Scientist: The surface in question is a helix and a neighbouring strand on the target, a Type I restriction enzyme R protein N-terminal domain-containing protein from Burkholderiales. A 67-residue minibinder covers it.

Target sequence: MDHETLLAHLIEALGAITAPRFYETERGFQGALLAELHKAIPHHLLPEGAVIEQEYQKRLYGHGLTIRPDIIIHEPFDEARHDSRKDGNIAVIELKRDASQEGAVGDFESLIKMMEVLAYPMAIFINIASETTHVALVPEDWKGHITCLAVSLHDGKPQVISAALGMPAARVS

Starting binder: GPDSQLTLRIPAQPARARRLAAATIRVQRARVAEDPDAVLDVAASERPLGTPDGLVEIVVHFHRRPR

Here is the predicted structure of the unmutated complex.
């Protein structure tokens, strides 16, 4: 499945979260999004053995770090099918509700490590209950590699904003 | 019955933004394909909000079929 098709399914899932209560907390939204992703992404469109998981602990061998991303799509490591833990990784999603600049930067750092160390081809940041994507805070070298979304509810109608879809934004400094 | 609506706002360029727009429409149309009374309306407009790339607003509107 190409990146645009996967993002379209993510947007489909986001568009199904219409109850205001799910926008009140990060974890409430995460639970709703996970359920909608299972509905929106048919298993036959994913590689065999691929799963959508939340809060799965990833150990970054050689870096002394452990990361537990909010939502991932991956094939769980299997020595019979994979040469390394870089194999079978599909997408990583970090969520924040109305993120501070510090919160967004922390999520970008985690996403970057998932891409660098575990070869995740898709990294997505979603700022919930906000119109701010925080894309300006993505390190310059990585602006073309992280999809930054903001999702908010307006009179029961979801709005999804993206600042850039894998392309560097022009900056004035 | 009440309508449902999703608004997507994305950069007007580059080509991958257009592919996302097309993929979004395709995915949403598949959702309503099994309901003979469901209608999917898609409206897109470019908003030149003072940025070099422009902004596309895509509104996907699900409602019952009017004539």
């Amino acid at each position: 499945m190409d990146h645009e098709t996967l993002l379209a399914h993510l947007i489909e899932a986001l568009g199904a979260i219409t109850a205001p209560r799910f926008y009140e907390t990060e974890r409430g939204f995460q639970g709703a999004l996970l359920a909608e992703l299972h509905k929106a992404i048919p298993h036959h469109l994913l590689p065999e053995g691929a799963v959508i998981e939340q809060e799965y602990q990833k150990r970054l061998y050689g870096h002394g770090l452990t990361i537990r991303p909010d939502i991932i799509i991956h094939e769980p490591f299997d020595e019979a099918r994979h040469d390394s833990r870089k194999d079978g990784n599909i997408a990583v999603i970090e969520l924040k509700r109305d993120a501070s600049q510090e919160g967004a930067v922390g999520d970008f750092e985690s996403l970057i490590k998932m891409m660098e160390v575990l070869a995740y081809p898709m990294a997505i940041f979603i700022n919930i209950a906000s119109e701010t994507t925080h894309v300006a805070l993505v390190p310059e070298d990585w602006k073309g590699h992280i999809t930054c979304l903001a999702v908010s509810l307006h009179d029961g109608k979801p709005q999804v904003i993206s600042a850039a879809l894998g392309m560097p934004a022009a900056r004035v400094s | 019955g009440p309508d449902s609506q999703l608004t997507l706002r994305i950069p007007a360029q580059p080509a991958r933004a257009r592919r996302l727009a097309a993929a979004t429409i395709r995915v949403q149309r598949a959702r309503v394909a099994e309901d003979p009374d469901a209608v999917l309306d898609v409206a897109a407009s470019e908003r030149p909000l003072g940025t070099p790339d422009g902004l596309v607003e895509i509104v996907v509107h699900f409602h019952r079929r009017p004539r």

How do they meet?

Colleague: The binder's first strand pairs with the backbone of target P158, V160 and S162. Its first helix crosses a hydrophobic patch, target L7, I11 and L165, flanked by the acidic E4 and E12. All structures and outcomes here are computed predictions, and real binding may differ.

Scientist: Each variant is compared with the parent, the best design so far. What does R19W do?

Colleague: It ranks far worse. In the parent, R19 on the binder's helix forms a salt bridge with target E4, and with tryptophan the binder has no reliable placement. Trading a positive charge for a bulky neutral ring probably removes an anchor.

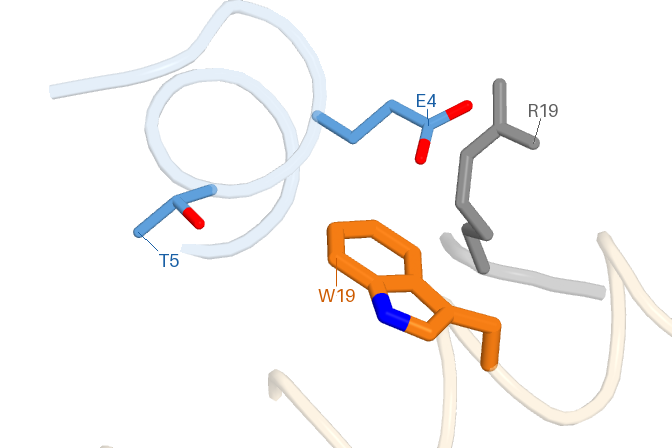
R19W is shown near target E4 and T5, with the old side chain gray, the new one orange and target residues blue. The close-ups each come from a single predicted structure, whose polar contacts are dashed; only those that persist from model to model count as bonds in the text.

Scientist: And next door, L20F?

Colleague: That is predicted to diminish binding. Leucine lies against target E4, L7, A8, I11 and L165. Phenylalanine loses E4 and A8, although binder T24 gains contact with target I11. The rigid ring may fit this patch less comfortably.

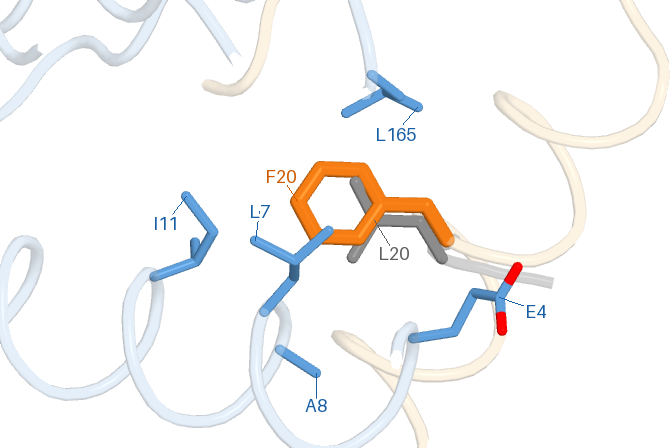
L20F is shown with target E4, L7, A8, I11 and L165.

Scientist: What about A17D, earlier in that helix?

Colleague: The variant ranks worse. Alanine grazes target L165, while aspartate makes no lasting contact. Binder A23 now meets target E4, but binder R16 loses its salt bridge to it, and binder L20 leaves target A8. An acid may be unwelcome beside the hydrophobic patch.

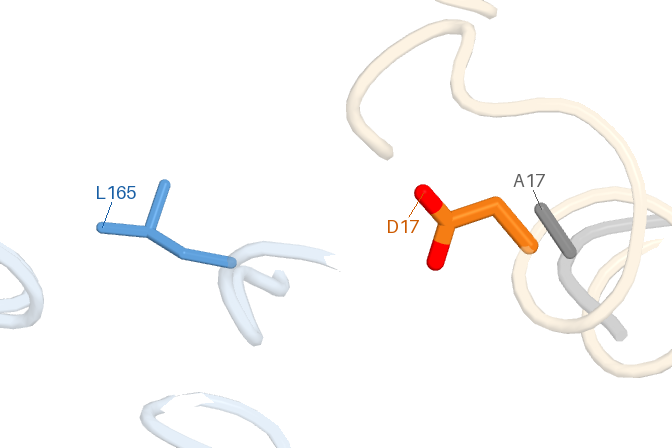
A17D is shown beside target L165.

Scientist: How does R16V fare?

Colleague: It is predicted to diminish binding sharply. From the binder's helix, arginine bridges to target E4, hydrogen-bonds to the backbone of L165 and rests against L165 and M167. Valine, short and uncharged, keeps only the packing against L165.

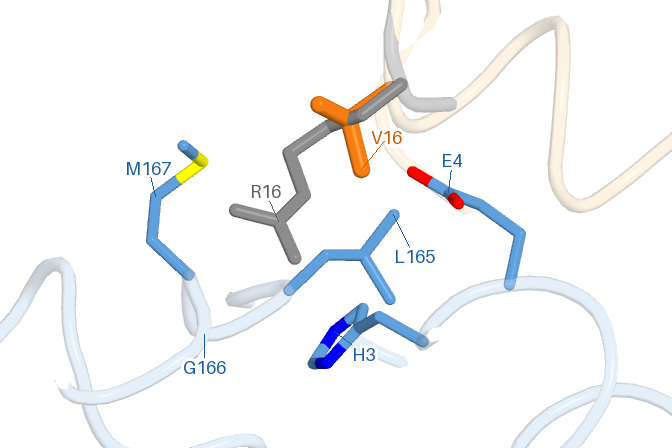
R16V is shown with target H3, E4, L165, G166 and M167.

Scientist: What happens with L20V?

Colleague: It ranks about level with the parent, so leucine stays. Valine still reaches target E4, L7 and L165, but not A8 or I11. A smaller aliphatic side chain seems better tolerated here than an aromatic one.

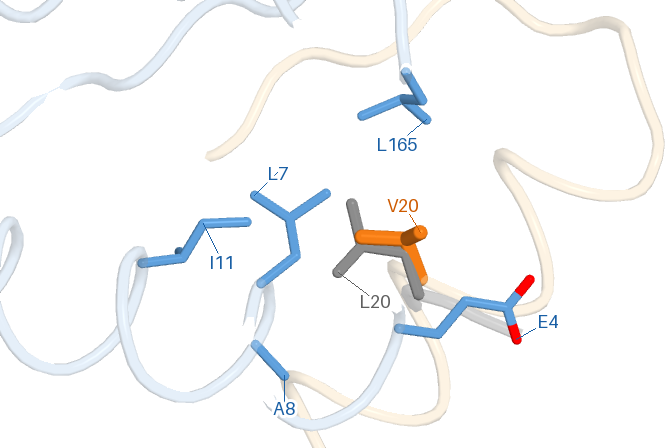
L20V is shown among target E4, L7, A8, I11 and L165.

Scientist: And R16N?

Colleague: This ranks worse, though by less than valine. Asparagine likewise retains only the packing against target L165. Both replacements lack arginine's reach and charge, which may be the shared cost; their contacts don't explain the difference between them.

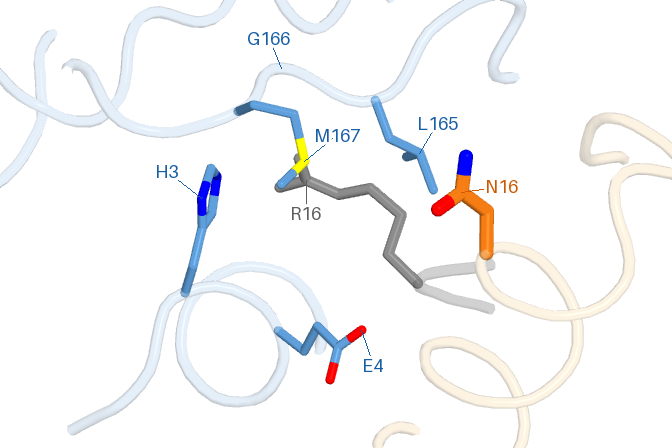
R16N is shown with target H3, E4, L165, G166 and M167.

Scientist: What about A17S together with R31P?

Colleague: The pair ranks far worse. Serine loses alanine's faint contact with target L165, and proline only brushes target E12, where arginine forms a salt bridge. Binder L6, L8 and R16 also lose contacts. Proline may distort the helix, but neither change is tested alone.

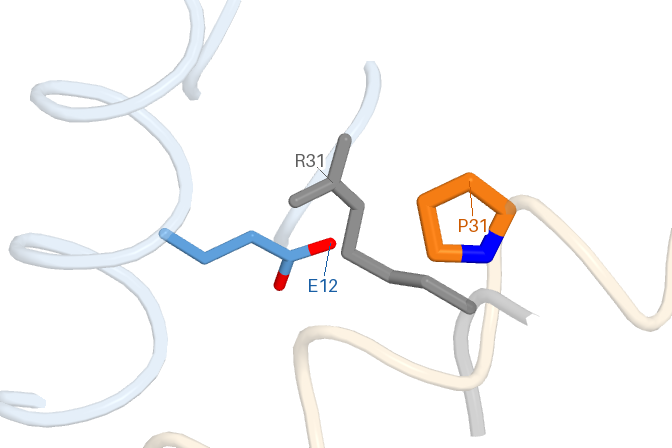
R31P is shown beside target E12.

Scientist: How about I10Q with V27H?

Colleague: Together they are predicted to diminish binding greatly. In the parent, strand residue I10 grazes target S162, and helix residue V27 sits against target A8, H9 and E12. The variant cannot be placed with confidence. Either more polar side chain could be upsetting the fit.

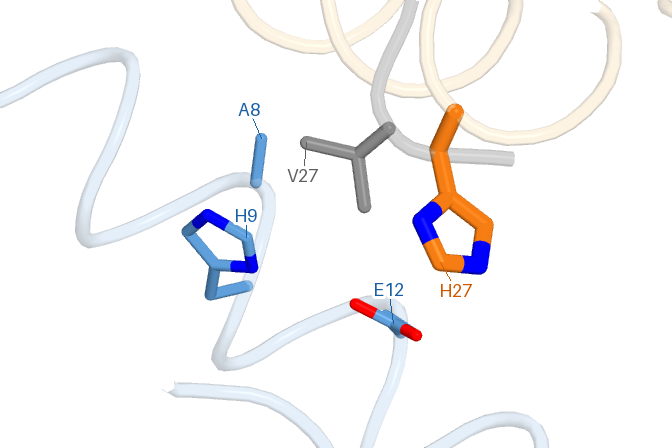
V27H is shown with target A8, H9 and E12, the variant overlaid on the parent's pose.

Scientist: What does Q28V do?

Colleague: It ranks worse. Glutamine only skims target E12, while valine settles against it, so the contacts don't explain the result. Valine's low preference for helices might contribute.

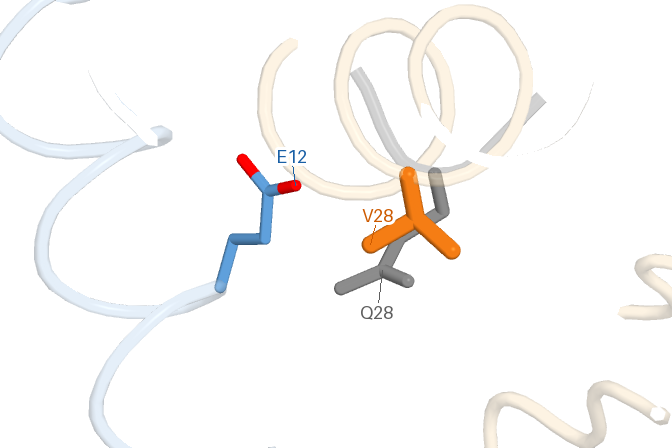
Q28V is shown next to target E12.

Scientist: And T24A, in the middle of the helix?

Colleague: That is predicted to boost binding, and the variant becomes the parent. Threonine lightly touches target A8 and I11, alanine just A8. Binder L6 moves from target G15 and P158 to I11 and V160, binder R31 gains a hydrogen bond to the backbone of target K39, and binder R16 loses its salt bridge. A small, helix-favoring residue may let the binder settle differently.

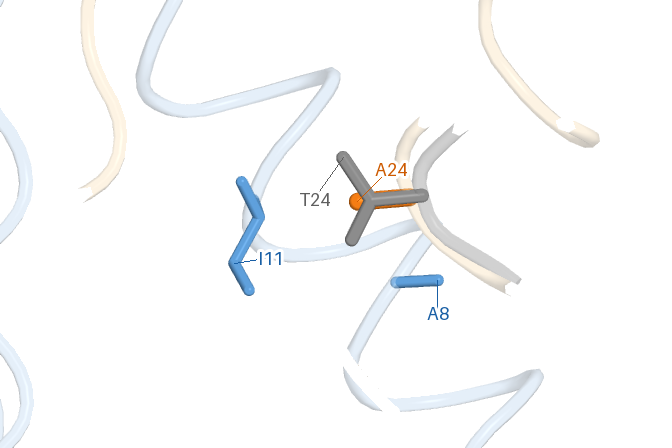
T24A is shown with target A8 and I11.

Scientist: On that parent, what do R9L and Q28L do?

Colleague: They rank far worse. On the binder's strand, L9 keeps arginine's backbone bond to target S162, adds one to V160 and lies against Q159 and I161. Binder L28 meets target E12 as glutamine does. Binder L6 returns to its earlier partners, and binder I10 loses target L165. These contacts don't clearly explain the drop or single out either change.

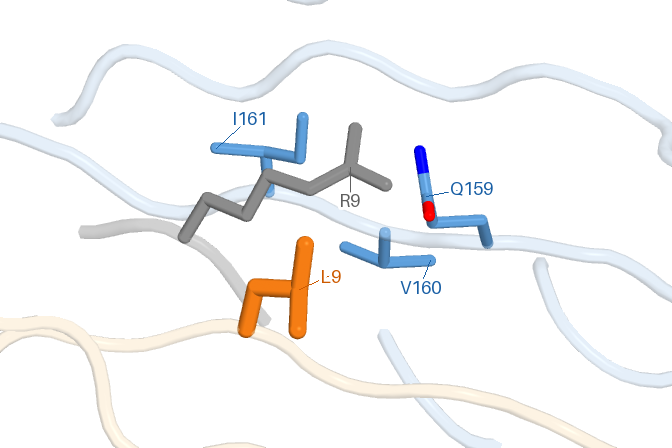
R9L is shown with target Q159, V160 and I161, the parent overlaid on the new pose.

Scientist: What about L20K?

Colleague: It is predicted to diminish binding severely. The parent's leucine covers target L7, I11 and L165, and with lysine no dependable arrangement emerges. Burying a charge there is probably costly. Taken with phenylalanine and valine, this suggests a preference for modest aliphatic side chains.

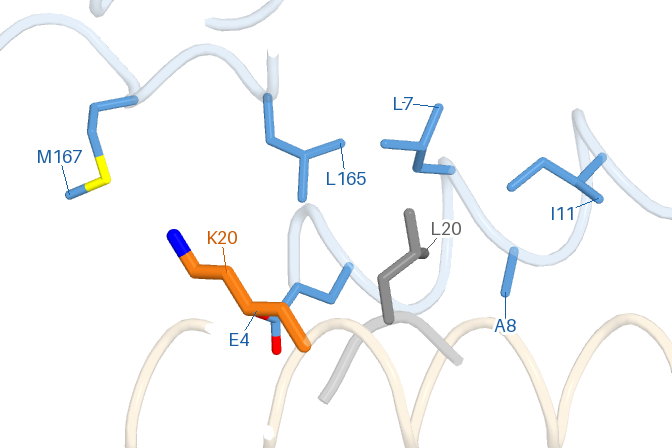
L20K is overlaid on the parent's pose near target E4, L7, A8, I11, L165 and M167.

Scientist: How does I10Y fare, on the strand?

Colleague: It ranks better and is carried forward with T24A. Isoleucine lies along target S162, A163, A164 and L165; tyrosine gives up L165 but hydrogen-bonds to S162. Binder P11 picks up target L165 as binder R16 and L20 release it, and binder Q13 bonds to the backbone of target A164. A residue that both packs and hydrogen-bonds may suit this partly polar edge.

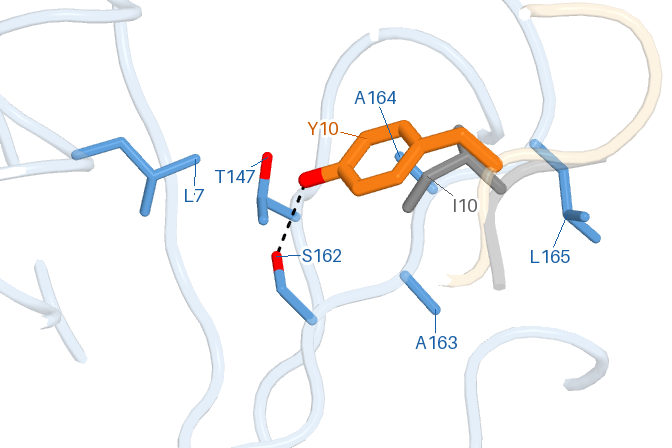
I10Y is shown with target L7, T147, S162, A163, A164 and L165.

Scientist: And Q5E?

Colleague: Predicted binding is essentially unchanged, so glutamine stays. Both residues pair with target P158 and V160 through the strand's backbone, which plausibly makes the side chain less important.

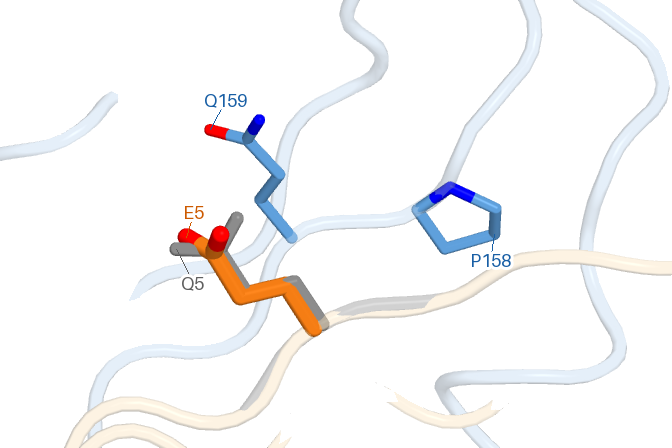
Q5E is shown beside target P158 and Q159.

Scientist: What comes of R9T with R26E?

Colleague: That variant ranks far worse. Threonine keeps the backbone bond to target S162 but loses arginine's contact with I161. On the helix, glutamate loses R26's hydrogen bond to target T5. Binder Q13 and Q28 lose contacts too. Making the binder more negative near an acidic helix may hurt, though each change's share is unknown.

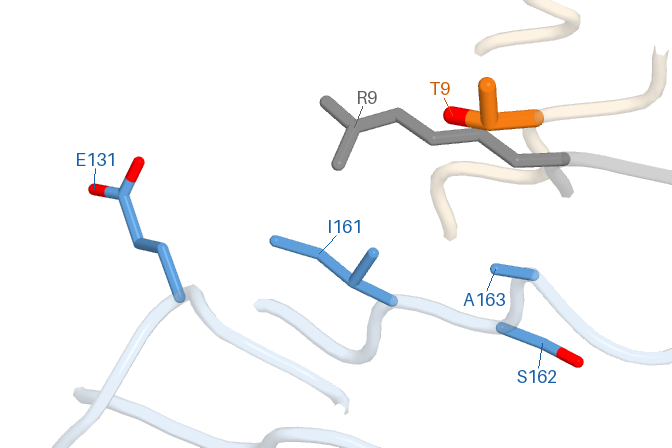
R9T is shown with target E131, I161, S162 and A163.

Scientist: And R29E?

Colleague: It ranks about the same and isn't kept. Neither residue at this helix position holds a contact with the target, though binder Q28 slips off target E12. Charge reversal seems tolerable at this spot outside the interface.

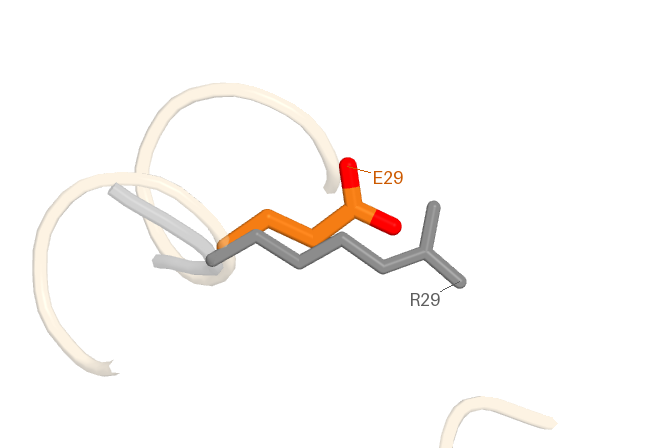
R29E is shown with no target residue close enough to draw.

Scientist: What about P11I with A44V?

Colleague: The pair is predicted to boost binding, and both are kept. Proline rests on target L165, whereas isoleucine makes backbone hydrogen bonds with target S162 and A164 and lies against A163. Position 44, on the binder's second strand, has no stable target contact before or after. The binder shifts, its D3 and S4 losing contact, its Q5 trading a backbone bond to target P158 for contact with K157, and its L6 regaining target G15 and P158. Isoleucine supplies the backbone NH that proline lacks, plausibly extending the pairing, but A44V may also contribute.

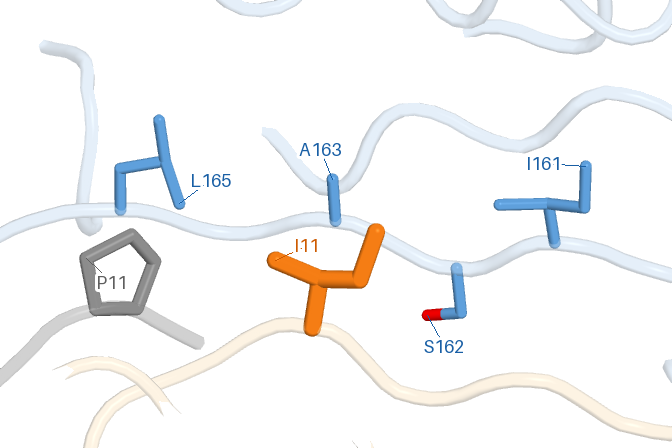
P11I is shown with target I161, S162, A163 and L165, the parent overlaid on the new pose.

Scientist: Which design is best overall?

Colleague: The one carrying I10Y, P11I, T24A and A44V. It ranks far better than the start, and its interface is predicted with confidence.

Final binder: GPDSQLTLRYIAQPARARRLAAAAIRVQRARVAEDPDAVLDVAVSERPLGTPDGLVEIVVHFHRRPR

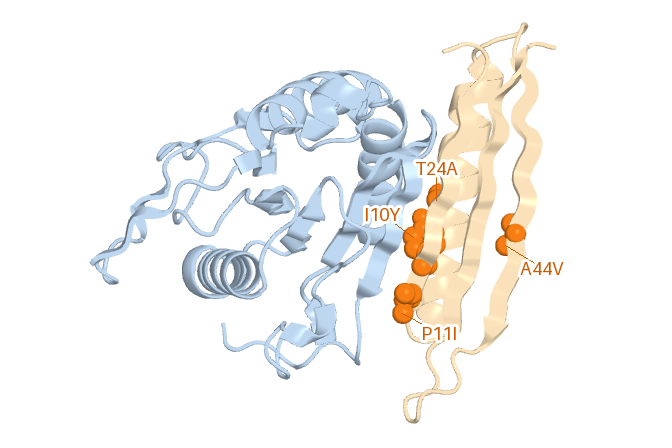
The final complex is shown with the target pale blue, the binder pale orange and side chains that differ from the start as orange spheres.

Scientist: So what does this target want from a binder?

Colleague: The predictions favor a strand whose positions 7, 9 and 11 pair with the target backbone from P158 to A164. Hydrophobic side chains at binder 6 and 8 support it, with tyrosine at 10 and, probably, a residue offering a backbone NH at 11.

On the binder's helix, they favor arginines at 19 and 31 facing target E4 and E12, and a hydrogen-bonding residue at 26 for target T5. Between the arginines belong compact nonpolar side chains: leucine or valine at 20, alanine at 24 and valine at 27. The evidence for 26, 27 and 31 comes only from contacts and paired changes. Arginine is preferred at 16 in the starting design, although it ends up bonding to the backbone of target G144 instead of its original partners.

The predictions argue against lysine or phenylalanine at binder 20, tryptophan at 19, short replacements at 16, an acid at 17 and valine at 28. Less certainly, they disfavor proline in the helix and the removal of other arginines that reach the target.